Biochemist: The target is the PpiC domain of the chaperone SurA from Colwellia psychrerythraea.

Target sequence: VEEVKASHILIKPSIILSDEKAKSLLQGFLNQIDAGEATFEELAKEHSEGPTSVRGGDLGWADPKNYDPAFTEALATMKKGGYHKPFRSSFGWHIIKLED

Starting minibinder sequence: SKMSLAEIKAKRAALAKYKPKLGPEGQEIFDEFNARLDENFARVEKGVDPEASLAEAQKVANAQEDLVKMFLGNQ

A model of the two together, with the target as the first chain:
């Protein structure tokens, strides 16, 4: 079984936060990370609505084939150490950091 | 919508069968959620900030459900 170590940030659209705005917020986080203005983990703790936000978005080691299909697809396009652009799942909008 | 203590306990119980399907790190996180639930359940039952403790318990149970769904997809 091939496992990956990944982290994510989740922003959930609602009646007051559109899909477009959620996507834009996540792109803004990636821009801050690229500029050295924040770390992925800091932004996850402050903003993520995902289940591991208190751990900096850390999902640990897992078989990517078991994840939600949108996650599996996103991970398949990524390189170690990289970030994925905002993408939609049944949970909302995400960005991913692939550590290994 | 607000859930009763009994409803939150039922939600947690329904998730227990999925714990063995998580990897070791997922199981650790699952157990951390259970510990926080137990703490808040005890506070509600003792009448220590029961409204706040119930709200926190619901939030934790929802996060635990999201963990399971995210890690296990549609399983």
């Amino acid at each position: 079984v091939e496992e990956v170590k990944a982290s994510h940030i989740l922003i959930k659209p609602s009646i007051i936060l559109s899909d477009e705005k959620a996507k834009s917020l996540l792109q803004g986080f990636l821009n801050q990370i690229d500029a050295g203005e924040a770390t992925f983990e800091e932004l996850a703790k402050e903003h993520s609505e995902g289940p591991t936000s208190v751990r900096g978005g850390d999902l640990g080691w897992a078989d990517p084939k078991n994840y939600d299909p949108a996650f599996t697809e996103a991970l398949a396009t990524m390189k170690k150490g990289g970030y994925h652009k905002p993408f939609r799942s049944s949970f909302g909008w995400h960005i991913i950091k692939l550590e290994d | 919508s607000k859930m009763s203590l009994a409803e939150i306990k039922a939600k947690r119980a329904a998730l227990a069968k999925y714990k063995p399907k998580l990897g070791p790190e997922g199981q650790e996180i699952f157990d951390e959620f259970n510990a926080r639930l137990d703490e808040n359940f005890a506070r509600v039952e003792k009448g220590v900030d029961p409204e706040a403790s119930l709200a926190e318990a619901q939030k934790v149970a929802n996060a635990q459900e999201d963990l399971v769904k995210m890690f296990l997809g549609n399983q």

Structural biologist: Every structure here is computed, and every outcome comes from comparing predicted interfaces, not from measurement.

Biochemist: With the starting binder as the reference, what does M70W do?

Structural biologist: It comes out behind in the prediction. M70, on binder helix 3, nestles among the target's H8, P51, F71 and F91, and its backbone hydrogen-bonds to that of target D68. With tryptophan, the binder cannot be placed reliably. The rigid double ring is probably too bulky for this pocket.

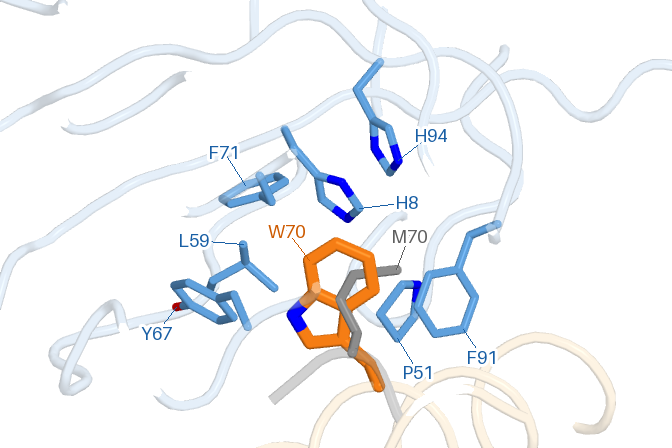
M70W is shown with the old side chain gray, the new one orange, and target residues including H8, P51, F71 and F91 blue. Only one of the repeated predictions is pictured each time, with dashes for its possible hydrogen bonds; a bond that most other predictions lack is treated as absent in the text.

Biochemist: What about E25Q, on binder helix 2?

Structural biologist: That design ranks lower. E25 lies against target G60 and hydrogen-bonds to the backbone of target W61, while the glutamine version has no dependable pose. Glutamine is similar in size but neutral, which suggests that the carboxylate matters, perhaps as the stronger hydrogen-bond acceptor.

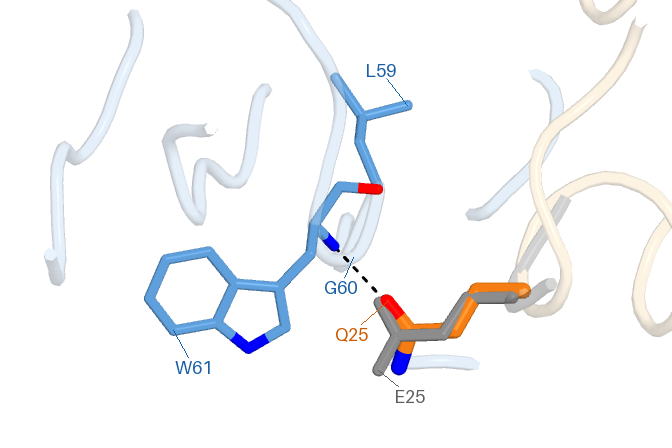
E25Q is shown beside target L59, G60 and W61.

Biochemist: And G73R, in the loop after binder helix 3?

Structural biologist: It also falls behind. G73 makes a backbone-to-backbone hydrogen bond with target N66, and with arginine the binder's placement becomes uncertain. Such a close approach between main chains may leave little room for a side chain.

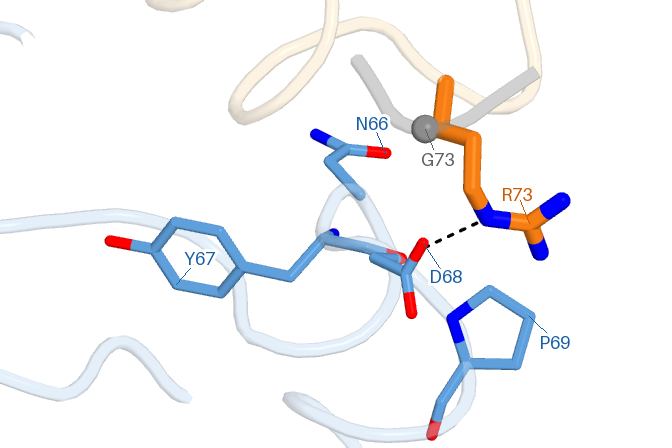
G73R appears with target N66, Y67, D68 and P69.

Biochemist: How do E25Q and F71E fare together?

Structural biologist: The pair ranks lower. In the reference, binder E25 meets target G60 and W61, while binder F71, on helix 3, rests on target L59, A62 and Y67. The new design has no trustworthy pose. A charge could be costly on that hydrophobic patch, but E25Q already loses alone, so the effect of F71E cannot be separated.

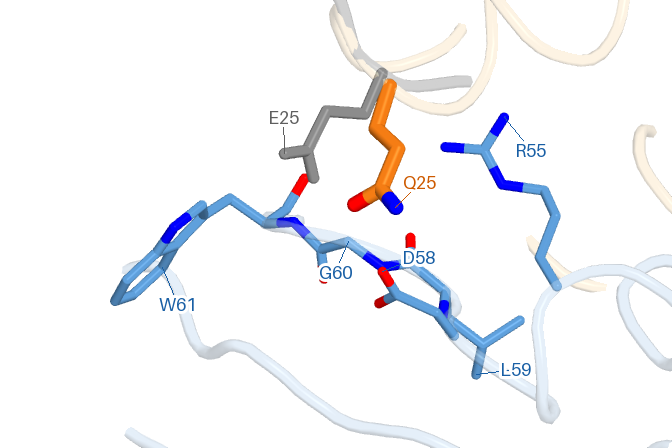
E25Q is shown near target R55, D58, G60 and W61, with the variant laid onto the earlier design's pose.

Biochemist: What happens with G73N?

Structural biologist: The reference stays ahead. Asparagine is smaller than arginine and uncharged, yet the model again cannot settle how the binder sits, so it is unclear whether the bond to target N66 survives.

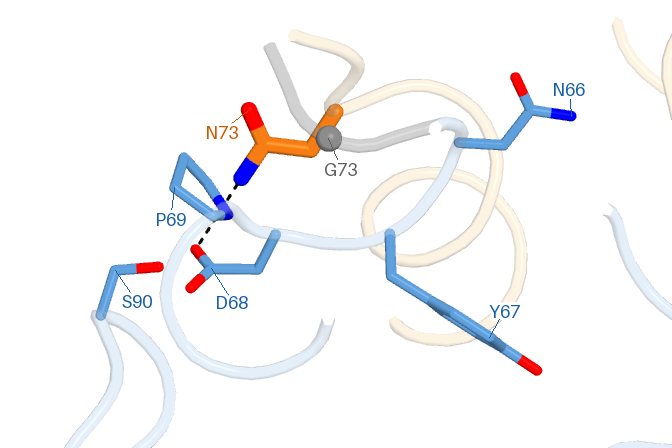
G73N is drawn with target N66, Y67, D68, P69 and S90.

Biochemist: And N74R, one step along the binder loop?

Structural biologist: It comes out behind. N74 only grazes target P69, and the arginine design has no reliable placement. So faint a contact does not explain the loss.

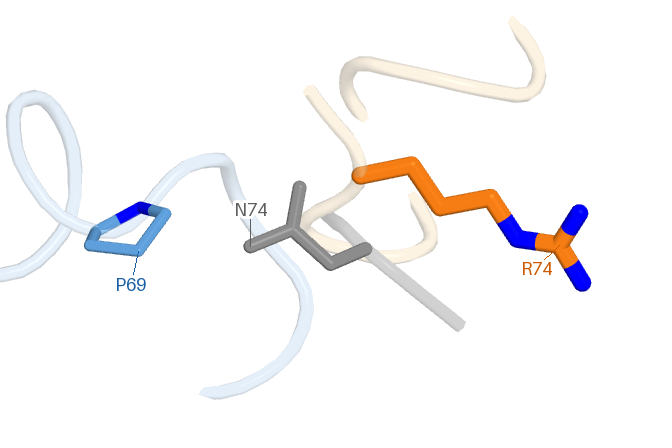
N74R is shown next to target P69.

Biochemist: Where does G73Q land?

Structural biologist: Lower than the reference. Glycine's backbone bond to target N66 gives way to another uncertain pose. Since arginine, asparagine and glutamine all lose, I infer that the loop needs glycine's small size or its unusual freedom of backbone angles.

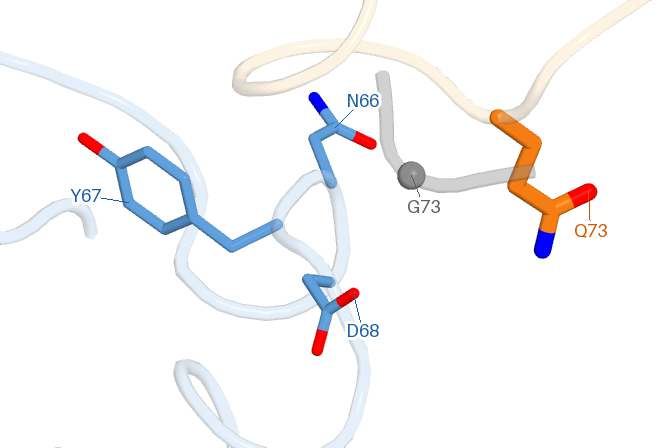
G73Q appears beside target N66, Y67 and D68.

Biochemist: What does D66A do on binder helix 3?

Structural biologist: It ranks lower. D66 forms a salt bridge with target K12, which alanine cannot make, and the modelled arrangement becomes doubtful. The charge pair probably helps position the helix.

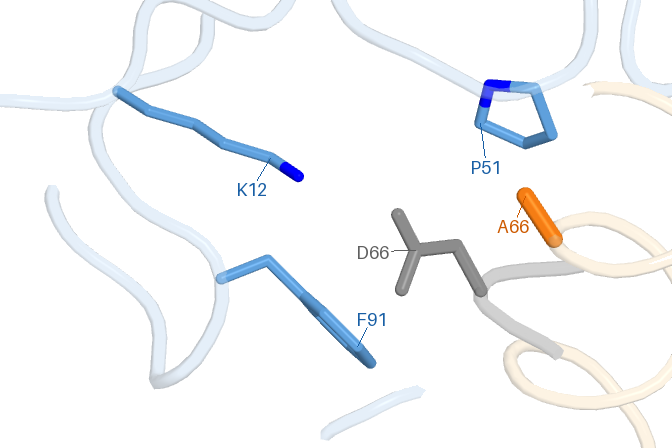
D66A is shown with target K12, P51 and F91.

Biochemist: How about F71M in the binder?

Structural biologist: It comes out far ahead in the prediction and becomes the reference. Phenylalanine contacts target L59, A62 and Y67. Methionine keeps L59 and Y67, gives up A62, and adds a hydrogen bond between its backbone and that of Y67. A slimmer, flexible side chain may cover the hydrophobic patch while letting the main chains draw together.

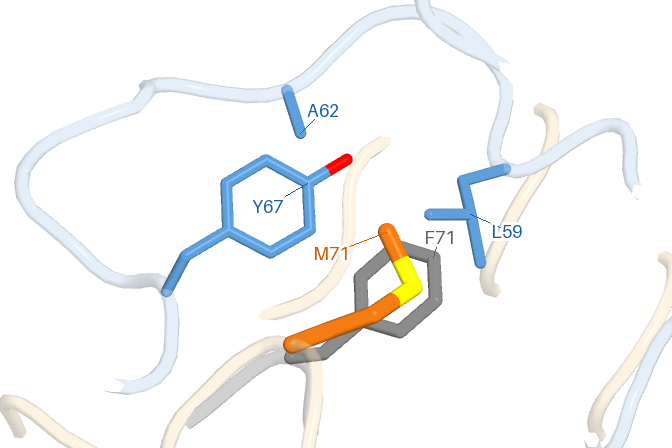
F71M is drawn against target L59, A62 and Y67.

Biochemist: From there, what does K69W change?

Structural biologist: The ranking is about level, so lysine stays. At this site on binder helix 3, both residues lean on target F91. The hydrocarbon part of lysine may already supply what packing is useful there.

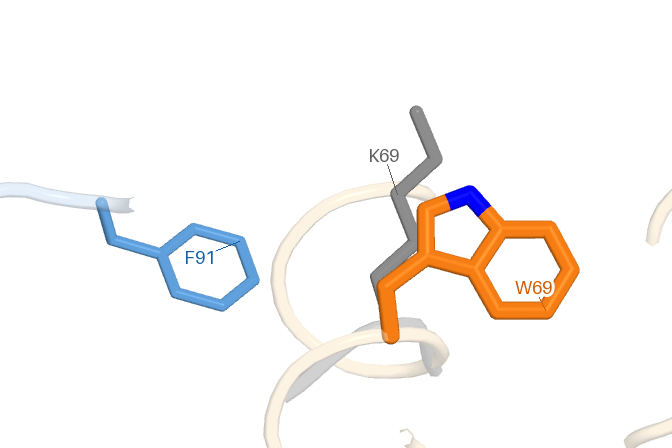
K69W is shown beside target F91.

Biochemist: And E25D?

Structural biologist: This design ranks higher and is the new reference. In the previous one, E25 forms a salt bridge with target K5 but also sits near the like charge of target D58. The shorter aspartate has neither interaction. It keeps the contact with target G60 and the bond to the W61 backbone, and now packs against W61 too. Less repulsion and a closer fit plausibly outweigh the lost bridge, and unlike glutamine it retains the carboxylate.

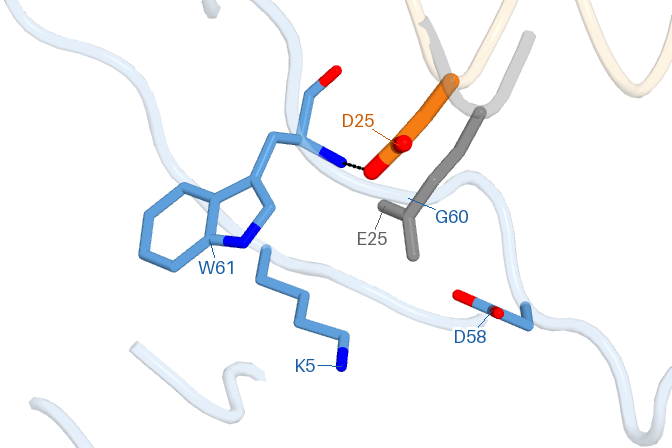
E25D appears with target K5, D58, G60 and W61.

Biochemist: What about L72N, at the end of binder helix 3?

Structural biologist: It falls behind. Leucine and asparagine both merely brush target N66, so the contacts offer no explanation. Asparagine is less suited to helices, which might unsettle this stretch of the binder.

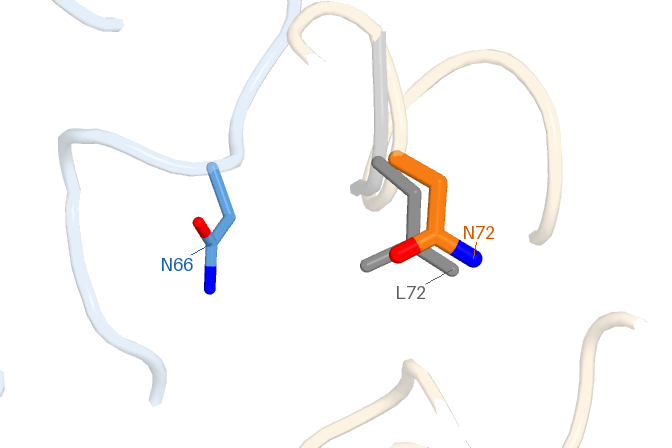
L72N is shown near target N66.

Biochemist: How does a design with both F33N and N74D do?

Structural biologist: It comes out ahead, and both substitutions carry forward. On binder helix 2, F33 presses on target P51, whereas N33 hardly reaches it. In the loop, N74 skims target D68, while D74 has no consistent partner. Elsewhere, binder R36 gains packing against target V54, and binder D66 against target F91. The binder may be seating itself a little differently, but neither substitution can take the credit alone.

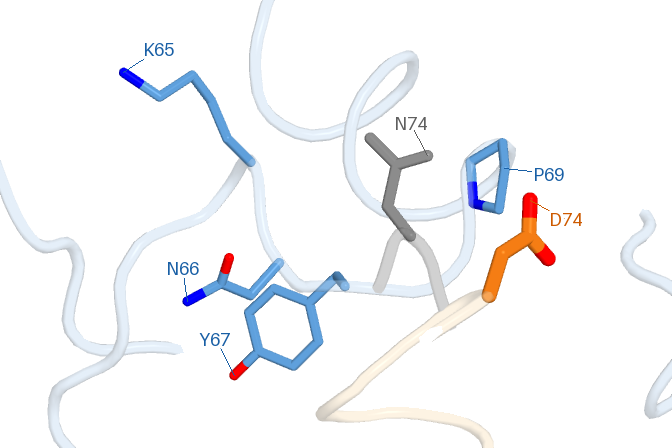
N74D is drawn with target K65, N66, Y67 and P69.

Biochemist: What is the effect of R36Y, on binder helix 2?

Structural biologist: The design ranks lower. Arginine lies against target V54, but tyrosine finds no lasting contact, and binder Q75 loses a hydrogen bond to target N66. A long, flexible side chain seems to reach V54 more easily than a stiff ring.

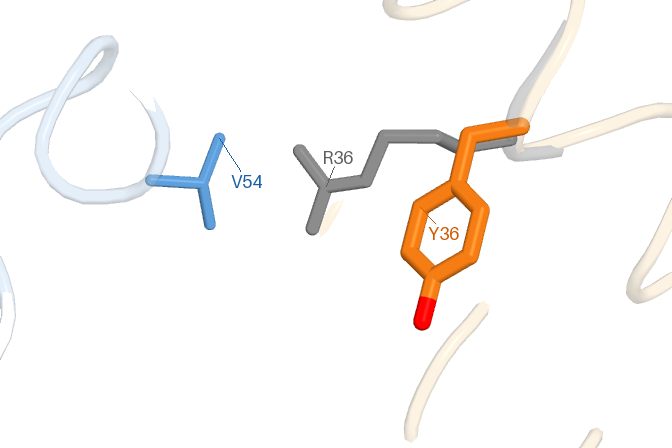
R36Y is shown beside target V54.

Biochemist: And M70I?

Structural biologist: It roughly ties with the reference, so methionine remains. Isoleucine keeps target P51, F71 and F91 and the backbone bond to D68, while trading H8 and L59 for Y67. Binder M71 picks up target L59, and binder D66 loses target F91. Given the tryptophan result, the pocket appears to accept medium-sized aliphatic side chains of differing shape.

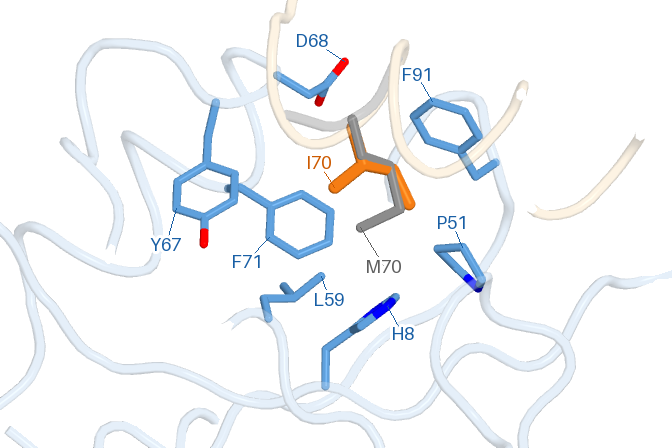
M70I appears among target H8, P51, L59, Y67, D68, F71 and F91.

Biochemist: What does M71F do in this background?

Structural biologist: It comes out far behind. Methionine here rests on target Y67. Phenylalanine touches L59 and A62 as well, but binder Q75 loses its hydrogen bond to target N66. The ring may displace the binder's tail, so touching more residues need not mean a better fit.

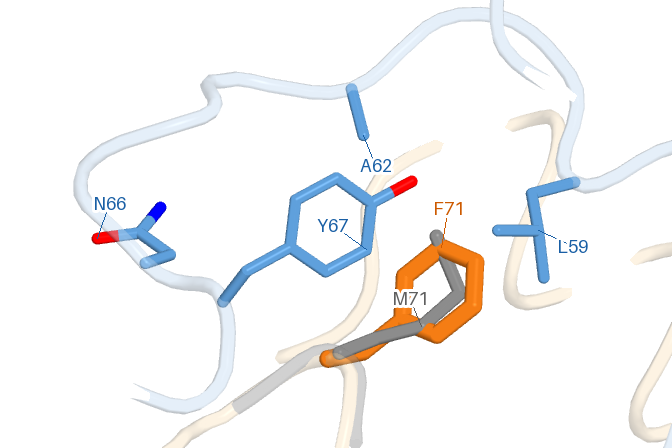
M71F is shown with target L59, A62, N66 and Y67.

Biochemist: How about A63Q, on binder helix 3?

Structural biologist: It ranks higher and takes over as the reference. Alanine contacts only target P51. Glutamine stretches along target G50 and P51 and hydrogen-bonds to the G50 backbone. Its length and amide group likely suit this loop, where main-chain polar groups are within reach.

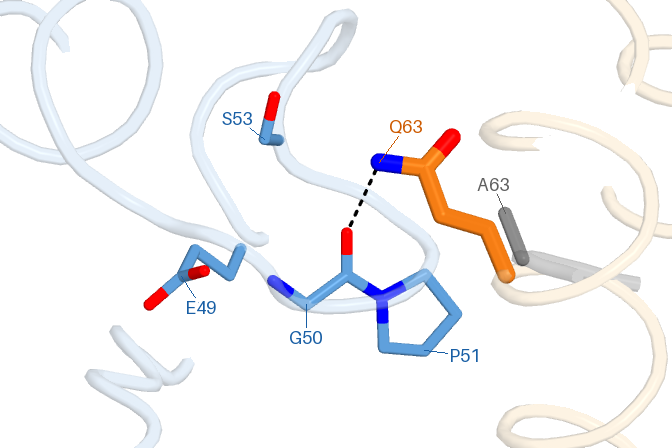
A63Q is drawn beside target E49, G50, P51 and S53.

Biochemist: And M71Y?

Structural biologist: That design ranks far lower. Tyrosine gives up methionine's packing on target Y67, instead touching target A62 and hydrogen-bonding to the L59 backbone. Binder D25 gains contact with target W61, binder Q63 bonds to target S53, and binder M70 reaches target Y67. However, M70 loses its backbone bond to target D68. As with phenylalanine, I suspect the ring disturbs how this end of the binder lies along the target.

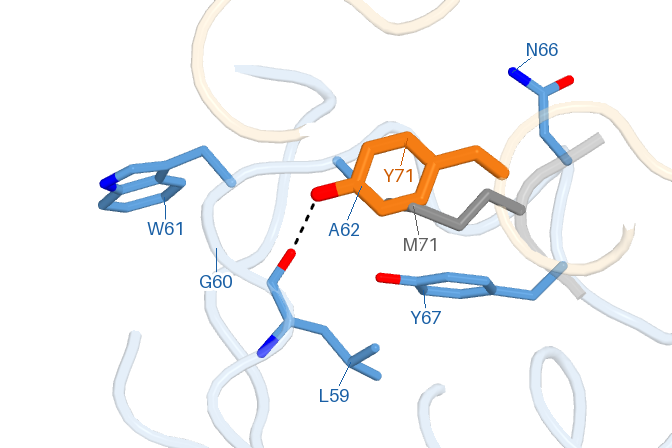
M71Y appears with target L59, G60, W61, A62, N66 and Y67.

Biochemist: Which design is best overall?

Structural biologist: The one carrying E25D, F33N, A63Q, F71M and N74D. It ranks far higher than the start, and its interface is predicted with confidence.

Its sequence is: SKMSLAEIKAKRAALAKYKPKLGPDGQEIFDENNARLDENFARVEKGVDPEASLAEAQKVANQQEDLVKMMLGDQ

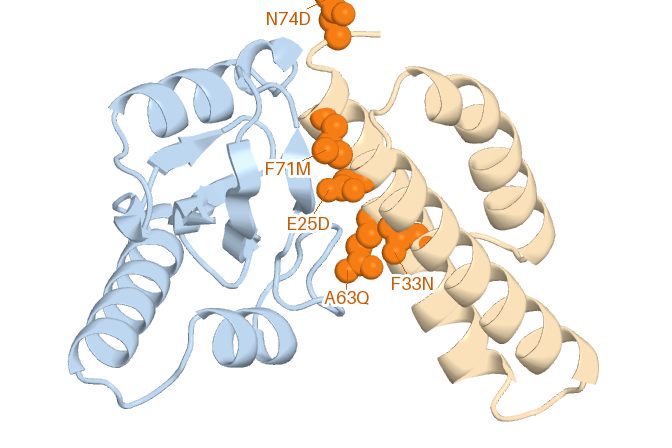
The whole final complex is shown with the target pale blue, the binder pale orange, and side chains that differ from the start as orange spheres.

Biochemist: So what does this target want from a binder?

Structural biologist: The predictions favor a nonaromatic hydrophobic center on helix 3. That means methionine or isoleucine at binder position 70, against target P51, F71 and F91, and above all methionine at 71, against target Y67. They also favor close main-chain pairing, from binder position 70 to target D68 and from a glycine at 73 to target N66.

Around that center, they favor aspartate at binder position 25 for the target's W61 backbone, glutamine at 63 for its G50 backbone, aspartate at 66 for K12, and arginine at 36 for V54. Binder N33, which bonds to the target's P51 backbone in the final model, and D74 are supported only as a pair. Binder I29 and L67 add packing and E32 forms a salt bridge with target R55, though no substitution tests them.

In the binder, the predictions argue against aromatic rings at 71, tryptophan at 70, tyrosine at 36, replacing G73, neutralizing 25 or 66, asparagine at 72 and arginine at 74. Tryptophan at 69 brings no predicted gain.